An isoleucine ends the chain of this bacterial type II toxin of the RelE/ParE family, and it lies in the site addressed by the nanobody below, along with a pair of neighbouring glutamates.

The toxin's sequence: MSYKIIPTEYFKQQVRRLQKSYPHIRNDLKGLSKILRQNHKAGRALGRGIYKIRLKSSDIPKGKRGGYRVITYVVDEEQKIRLLTIYIKPKKTTITDDEIMRIVQKEGLI

The starting nanobody: EVQLVESGGGVVQPGGSLRLSCVASRIDYTLGAIAWYRQTPGNQRDWLATIYRNGETYYADSVKGRFTVSRDNAKNTVYLQMNSLRPEDTALYYCRDLFYNYWGQGTLVTVSS

Predicted complex (target, then binder):
Amino acid sequence: MSYKIIPTEYFKQQVRRLQKSYPHIRNDLKGLSKILRQNHKAGRALGRGIYKIRLKSSDIPKGKRGGYRVITYVVDEEQKIRLLTIYIKPKKTTITDDEIMRIVQKEGLI
Amino acid sequence: EVQLVESGGGVVQPGGSLRLSCVASRIDYTLGAIAWYRQTPGNQRDWLATIYRNGETYYADSVKGRFTVSRDNAKNTVYLQMNSLRPEDTALYYCRDLFYNYWGQGTLVTVSS
């Protein structure tokens, strides 16, 4: 059974910003779709159906730390996975619950 | 503490219609994403429909085309319009704040001739 993957407007905005420095991000995101089709709750659970997924960036040199972090919101009743945001380590080290809540509110998902 | 309050349940003949309402117990709480469920004795709650604050709606296949979820933001109220009701729609109906998991006590709908 396949959940539908829905990028939020905020997620799309973040991809556009990252693409300026990480030109292969959209190709790297194909790997995310494969992960989520196999496991709609992939990554570390943050509570309330929210997950954090690590995704390798082909634009980070081999041997260096980093990669994308994708925040998802999963609603089992609707079989939907919403992509809330994406960031890249080490440029951004963490995301707070308050930042996630602001995104959820802005997207009208609460 | 926030609780949701359902209303509008009652007894109706097959083929009839009812409109259920969902409000918050606190006047200062703005409803977010609201989902409707129903439950018959001895069974789990079945998801029926969801409406998000941005207006997006989703429906279970079992009620698609017969039930419509809507919201009136000025009244801070979510509605479930139920048309073409059948005896198998008889259940206790709940609304739920989807993200914060606030529930109501339920409103009974009975479809019987």

Structures and outcomes are all computed, with each mutation's effect deduced from how favorably a predicted interface is rated. Numbering runs sequentially along each chain, without an antibody scheme. Every mutation is in the nanobody, and each mutant is compared with the reference, the best design so far.

What does p.Leu98Arg do in CDR3? It is predicted to be advantageous and becomes the reference. Leucine only grazes the toxin's Tyr73, Val75 and Glu78, whereas arginine forms salt bridges with Glu77 and Glu78. A long, positive side chain plausibly suits this acidic patch.

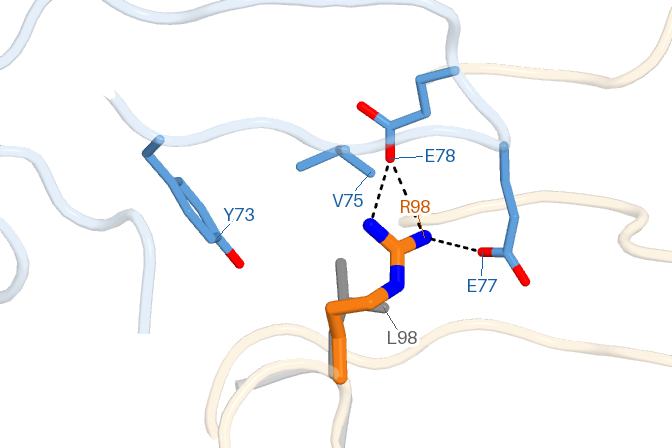
p.Leu98Arg beside the toxin's Glu77 and Glu78, with the old side chain gray, the new one orange and toxin residues blue. Throughout, dashed lines are the polar contacts of just the one model drawn; the description keeps to bonds found in a majority of the models.

How does p.Tyr52Ile + p.Phe99His fare? It ranks far lower, with no reliable placement on the toxin. In the reference, CDR2's Tyr52 hydrogen-bonds to the toxin's Glu78, and CDR3's Phe99 nestles among its Arg48, Ile50, Tyr73, Met101 and Ile110. Polar histidine may suit that largely hydrophobic pocket poorly, though either mutation could be responsible.

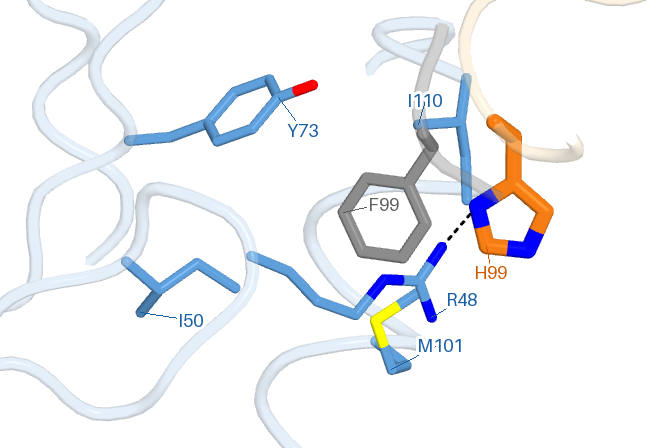
p.Phe99His with the toxin's Ile50, Tyr73 and Met101.

What comes of p.Ala33Leu + p.Tyr100Phe? The modelled interface improves, and both are carried forward. In CDR1, alanine barely reaches the toxin, while leucine meets its Tyr73. In CDR3, Phe100 keeps tyrosine's contact with the toxin's Arg48 and adds Met101 and Ile110. Extra nonpolar contact probably helps, but the credit cannot be divided.

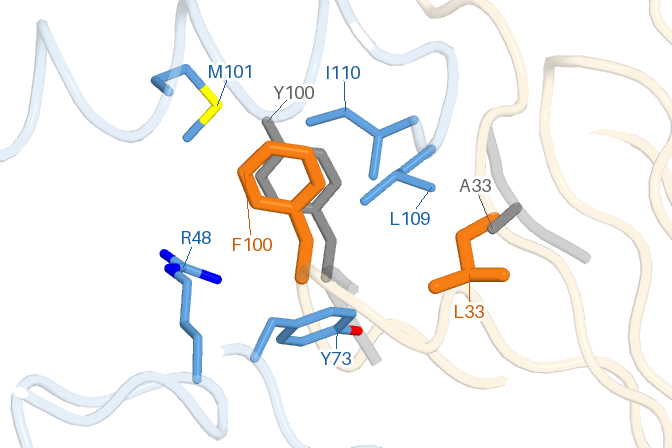
p.Ala33Leu and p.Tyr100Phe with the toxin's Arg48, Tyr73, Met101 and Ile110.

What about p.Arg98Tyr + p.Phe99Gln + p.Phe100Trp? The predicted effect is strongly negative, and no dependable complex emerges. Together these remove the charge facing the toxin's Glu77, replace the pocket's ring with an amide and add bulk beside its Met101.

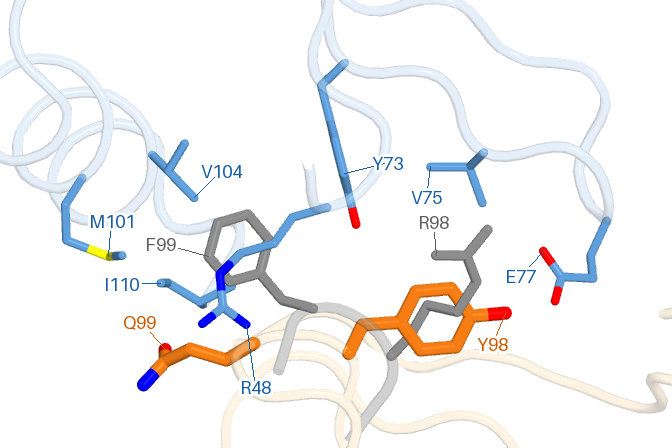
p.Arg98Tyr and p.Phe99Gln overlaid on the reference pose, near the toxin's Tyr73 and Glu77.

How does p.Thr50Leu + p.Arg53Gly in CDR2 compare? It ranks lower. Leucine cannot make threonine's hydrogen bond to the toxin's Glu78 and hardly touches that residue. Gly53 gives up arginine's packing against the toxin's Ile110, and its backbone hydrogen bond shifts from Gly108 to Ile110.

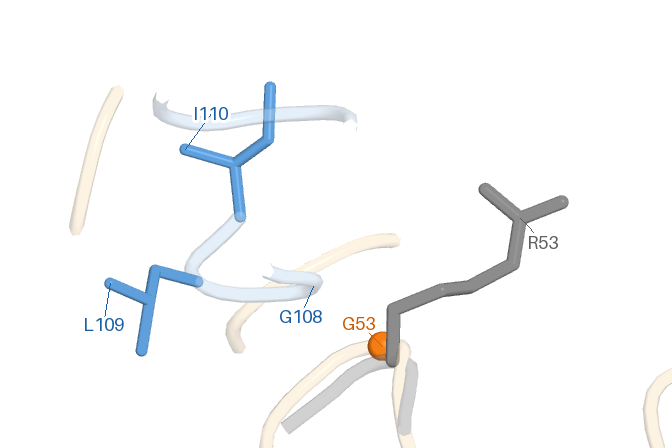
p.Arg53Gly beside the toxin's Gly108, Leu109 and Ile110.

What happens with p.Gly32Asn in CDR1? The modelled interface deteriorates. Asparagine rests against the toxin's Ile110, which glycine only brushes, but the neighbouring Leu33 loses the toxin's Tyr73. A polar amide may be a poor partner for isoleucine.

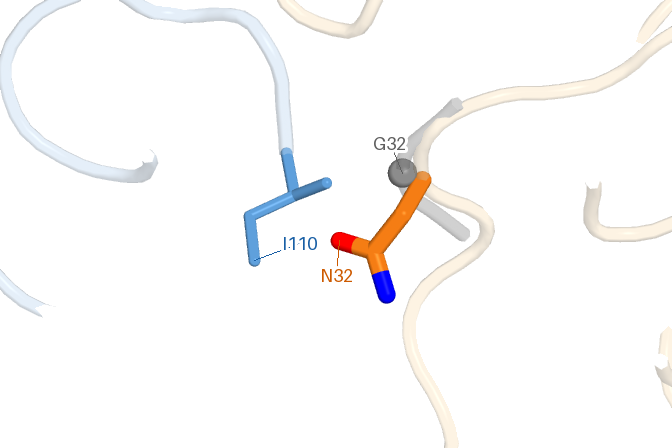
p.Gly32Asn next to the toxin's Ile110.

Where does p.Tyr58Phe + p.Arg98Lys stand? It is predicted to be damaging. CDR2's Phe58 lies against the toxin's Glu78 and Lys80 just as tyrosine does. Lys98 pairs with both Glu77 and Glu78 but loses arginine's packing on Glu77, and the nanobody's Arg96 loses its salt bridge there. Keeping the charge may not be enough, although the missing hydroxyl could also matter.

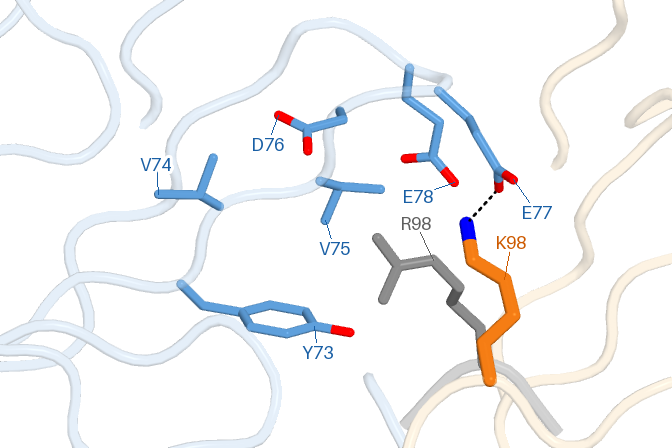
p.Arg98Lys with the toxin's Val75, Glu77 and Glu78.

What is the effect of p.Tyr52Arg + p.Arg53Trp + p.Phe99Tyr? It is strongly negative, leaving the predicted docking uncertain. An arginine replaces the ring that touches the toxin's Arg82, inviting repulsion, tryptophan may crowd its chain end, and a hydroxyl enters the pocket. None is isolated as the cause.

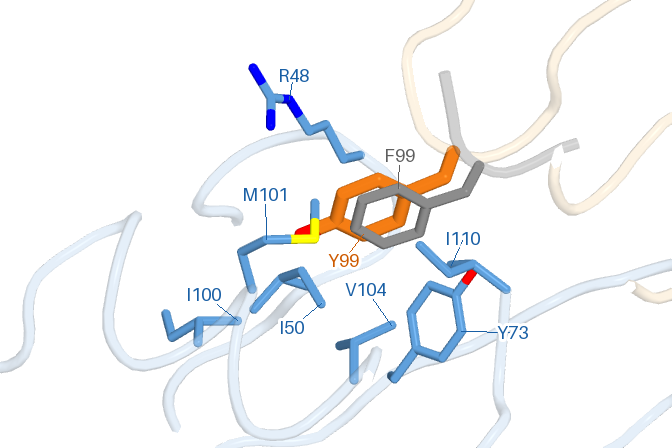
p.Phe99Tyr among the toxin's Arg48, Ile50, Tyr73 and Met101.

And p.Asn54Asp + p.Phe99Tyr? This mutant ranks far lower. CDR2's Asp54 keeps asparagine's contacts with the toxin's Gly108, whereas Tyr99 loses Ile50 and Met101. That suggests the pocket dislikes a hydroxyl, though the added negative charge near the toxin's Glu107 may contribute.

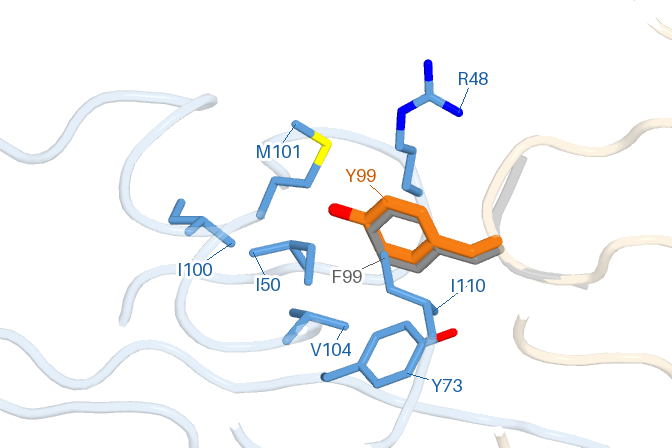
p.Phe99Tyr with the toxin's Ile50, Met101, Val104 and Ile110.

How does the interface respond to p.Tyr58Arg + p.Phe99Leu + p.Phe100Leu? It deteriorates sharply, and no trustworthy arrangement is found. Leucines are hydrophobic but may not fill the space the rings occupy around the toxin's Met101, while Arg58 would bring a like charge toward its Lys80.

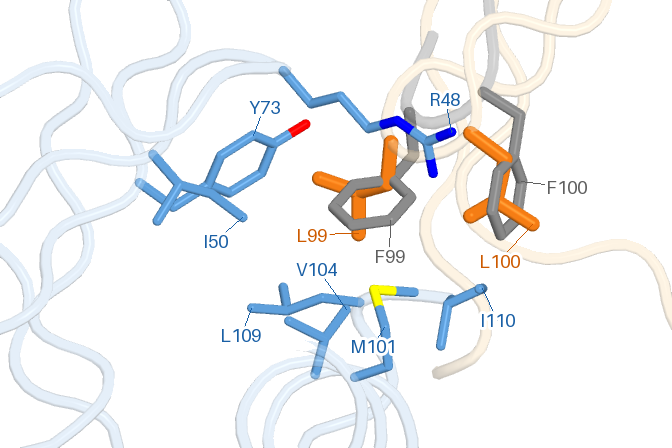
p.Phe99Leu and p.Phe100Leu with the toxin's Arg48, Tyr73, Met101 and Ile110.

What does p.Phe100Arg do? It is predicted to be damaging. Arginine loses the ring's contact with the toxin's Arg48 and only skims Met101 and Ile110. The adjacent Phe99 also loses its backbone hydrogen bond to Arg48. A positive charge seems ill suited to a surface of arginine and nonpolar residues.

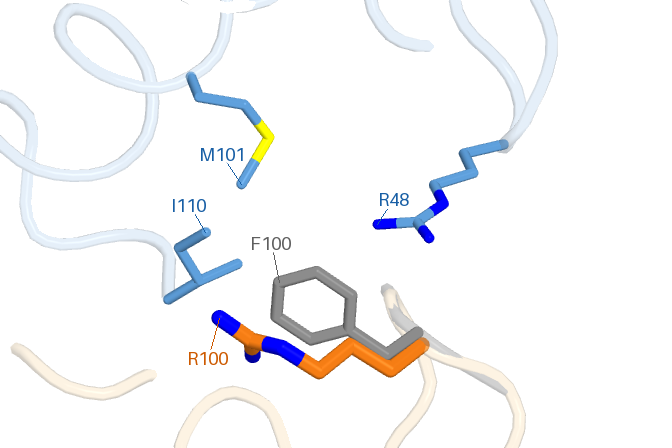
p.Phe100Arg near the toxin's Arg48, Met101 and Ile110.

What results from p.Thr50Leu + p.Tyr52Asn + p.Arg53Gly? It ranks higher and becomes the reference. Leu50 packs against the toxin's Glu78, Gly53 keeps the backbone bond to Gly108, and Asn52 makes only faint contact where tyrosine bonded to Glu78. The nanobody's Asn54 gains a hydrogen bond to the Glu107 backbone, and its Tyr58 one to Lys80. Since p.Thr50Leu + p.Arg53Gly alone ranks lower, Asn52 makes the difference in this setting, perhaps by giving CDR2 room to settle.

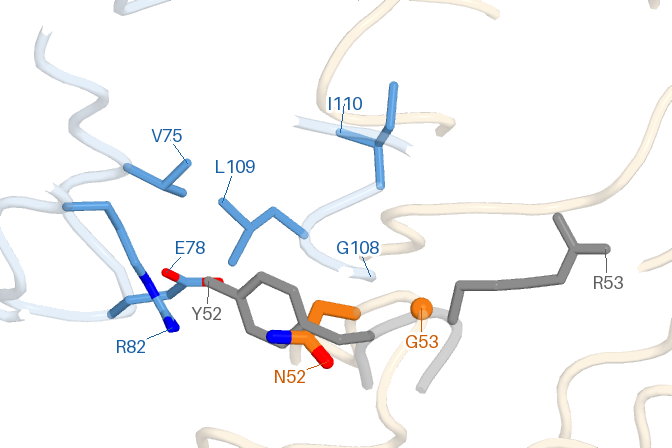
p.Tyr52Asn and p.Arg53Gly with the toxin's Glu78, Arg82 and Gly108.

How does p.Asn54Val + p.Glu56Met + p.Arg98Pro turn out? The predicted effect is severely negative, with no credible binding geometry. Valine lacks the amide that bonds to the toxin's Glu107 backbone, and the salt bridges from Glu56 to its Arg82 and from Arg98 to its Glu77 become impossible. Proline may also distort CDR3.

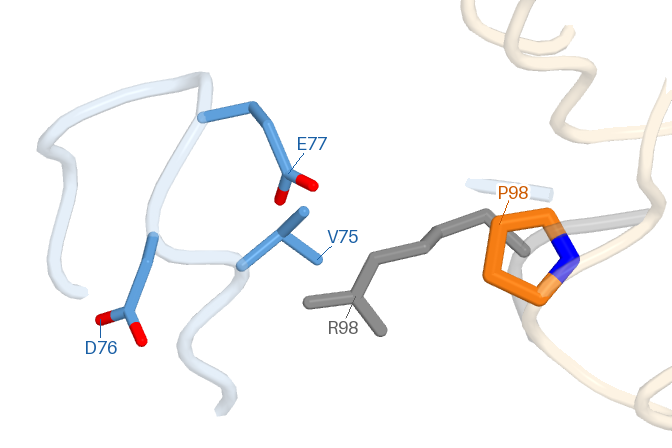
p.Arg98Pro superimposed on the reference pose, beside the toxin's Val75, Asp76 and Glu77.

What follows from p.Leu33Phe + p.Asn54Arg? The modelled interface deteriorates. Phe33 touches the toxin's Val75 and Ile110, as leucine does. Arg54 adds a salt bridge to Glu107 and packing against Leu109, but comes close to the toxin's Arg82. Repulsion there, or the larger ring, may outweigh the gains.

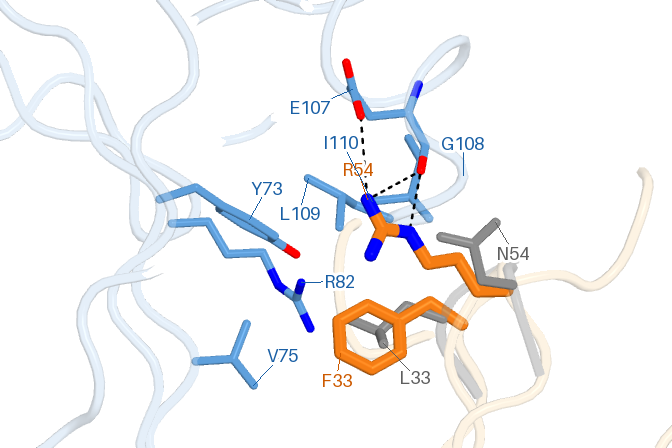
p.Leu33Phe and p.Asn54Arg with the toxin's Val75, Arg82, Glu107 and Ile110.

Where does p.Tyr58Leu + p.Phe100Tyr rank? It falls far below the reference. Leu58 lies against the toxin's Glu77 and Glu78, abandoning both the packing and the hydrogen bond with Lys80. Tyr100 keeps the toxin's Arg48 but loses Met101. Either loss could matter.

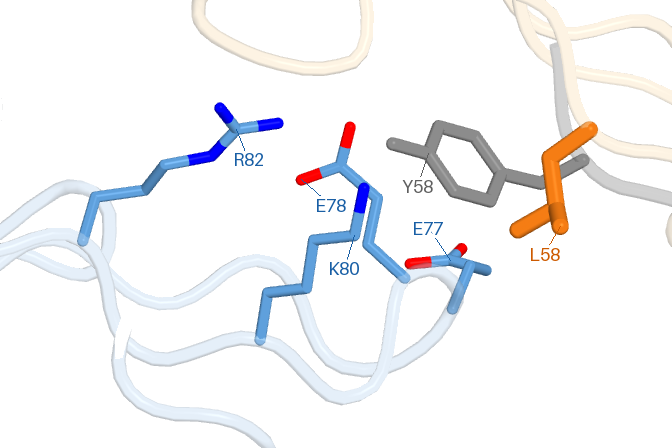
p.Tyr58Leu near the toxin's Glu77, Glu78 and Lys80.

What about p.Leu50Thr + p.Asn52Tyr + p.Phe100Tyr, a return to starting residues? It is predicted to be highly damaging. Thr50 and Tyr52 regain hydrogen bonds to the toxin's Glu78, and Tyr100 keeps Arg48 and Met101. Tyr58 loses its bond to the toxin's Lys80, and Leu33 trades Ile110 for Tyr73, but the contacts do not explain so large a drop.

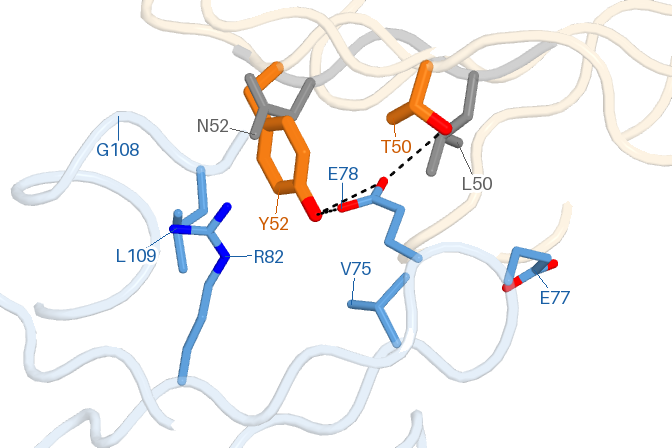
p.Leu50Thr and p.Asn52Tyr with the toxin's Glu78, Arg82 and Leu109.

What does p.Arg98Phe bring? It ranks far lower, and the nanobody cannot be placed with any assurance. Arginine lies along the toxin's Val75 and pairs with Glu77. A rigid, uncharged ring cannot form that pair and may be too bulky here.

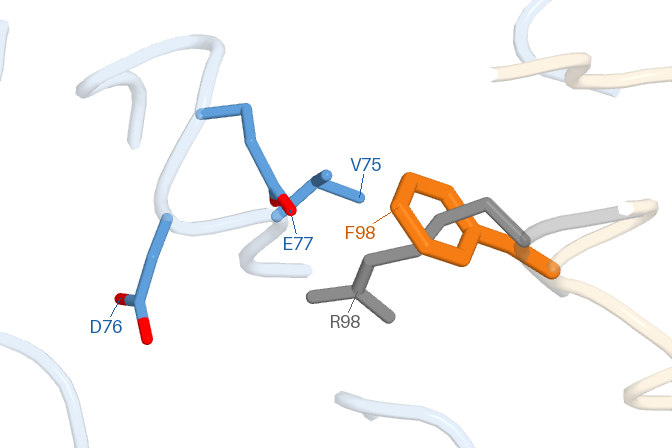
p.Arg98Phe laid over the reference pose, with the toxin's Val75, Asp76 and Glu77.

And p.Arg98Asn at the same position? The predicted effect is negative. Asparagine scarcely reaches the toxin's Glu77, losing the salt bridge and the Val75 contact, and new hydrogen bonds from CDR2 do not compensate. Polarity without length or charge appears insufficient.

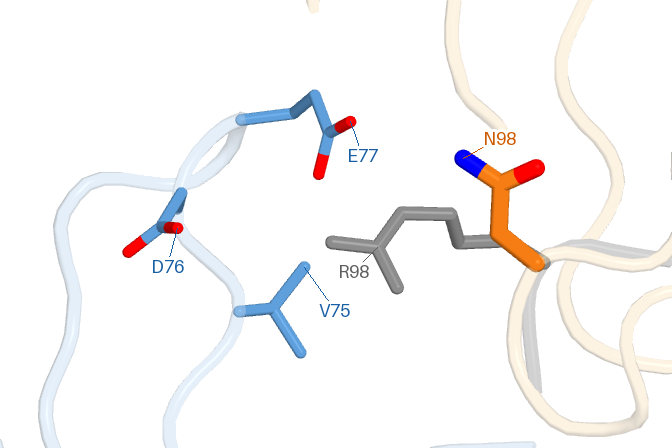
p.Arg98Asn beside the toxin's Val75, Asp76 and Glu77.

How does p.Leu33Ile + p.Gly53Leu + p.Tyr58Gln perform? The modelled interface deteriorates greatly, with no convincing docked structure. Isoleucine reshapes the side chain facing the toxin's Val75 and Ile110, leucine adds bulk near Gly108, and glutamine removes the ring against Glu78 and Lys80. Their separate effects are unknown.

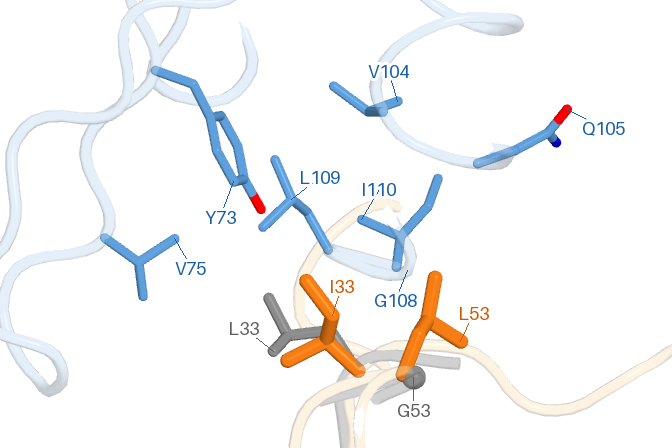
p.Leu33Ile and p.Gly53Leu overlaid on the reference pose, near the toxin's Val75, Gly108 and Ile110.

The best design overall is therefore p.Ala33Leu + p.Thr50Leu + p.Tyr52Asn + p.Arg53Gly + p.Leu98Arg + p.Tyr100Phe. It ranks far above the start, and its interface is predicted with confidence.

Its sequence: EVQLVESGGGVVQPGGSLRLSCVASRIDYTLGLIAWYRQTPGNQRDWLALINGNGETYYADSVKGRFTVSRDNAKNTVYLQMNSLRPEDTALYYCRDRFFNYWGQGTLVTVSS

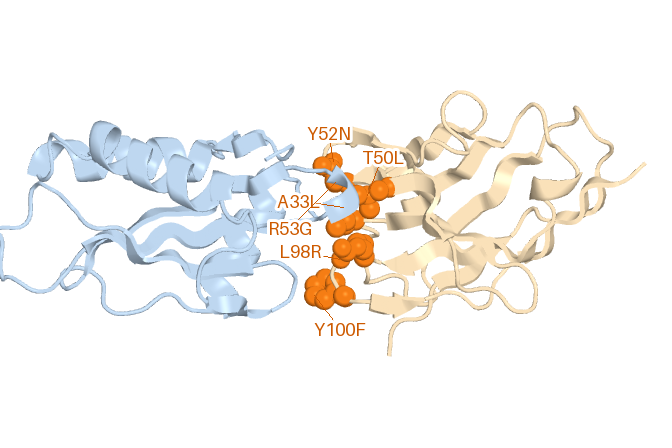
The whole final complex, with the toxin pale blue, the nanobody pale orange and side chains that differ from the start as orange spheres.

So what does this toxin want from a binder? The predictions favor nonpolar contact from Phe99 in the pocket formed by the toxin's Arg48, Ile50, Tyr73, Met101 and Ile110, from Phe100 against its Arg48 and Met101, and from Leu33 against its Val75 and Ile110. Every mutant that replaces Phe99 ranks far lower, though each carries other mutations too. For the toxin's Glu77, the clear preference is arginine at position 98.

In CDR2, the predictions favor Leu50, Asn52 and Gly53 as a set, with Gly53 and Asn54 bonding to the backbone near the toxin's chain end. Glu56 pairs with the toxin's Arg82, and Tyr58 offers both a ring and a hydroxyl to its Lys80. The predictions argue against polar or charged replacements for the two phenylalanines, a ring or short amide at position 98, and, more tentatively, positive charge near the toxin's Arg82.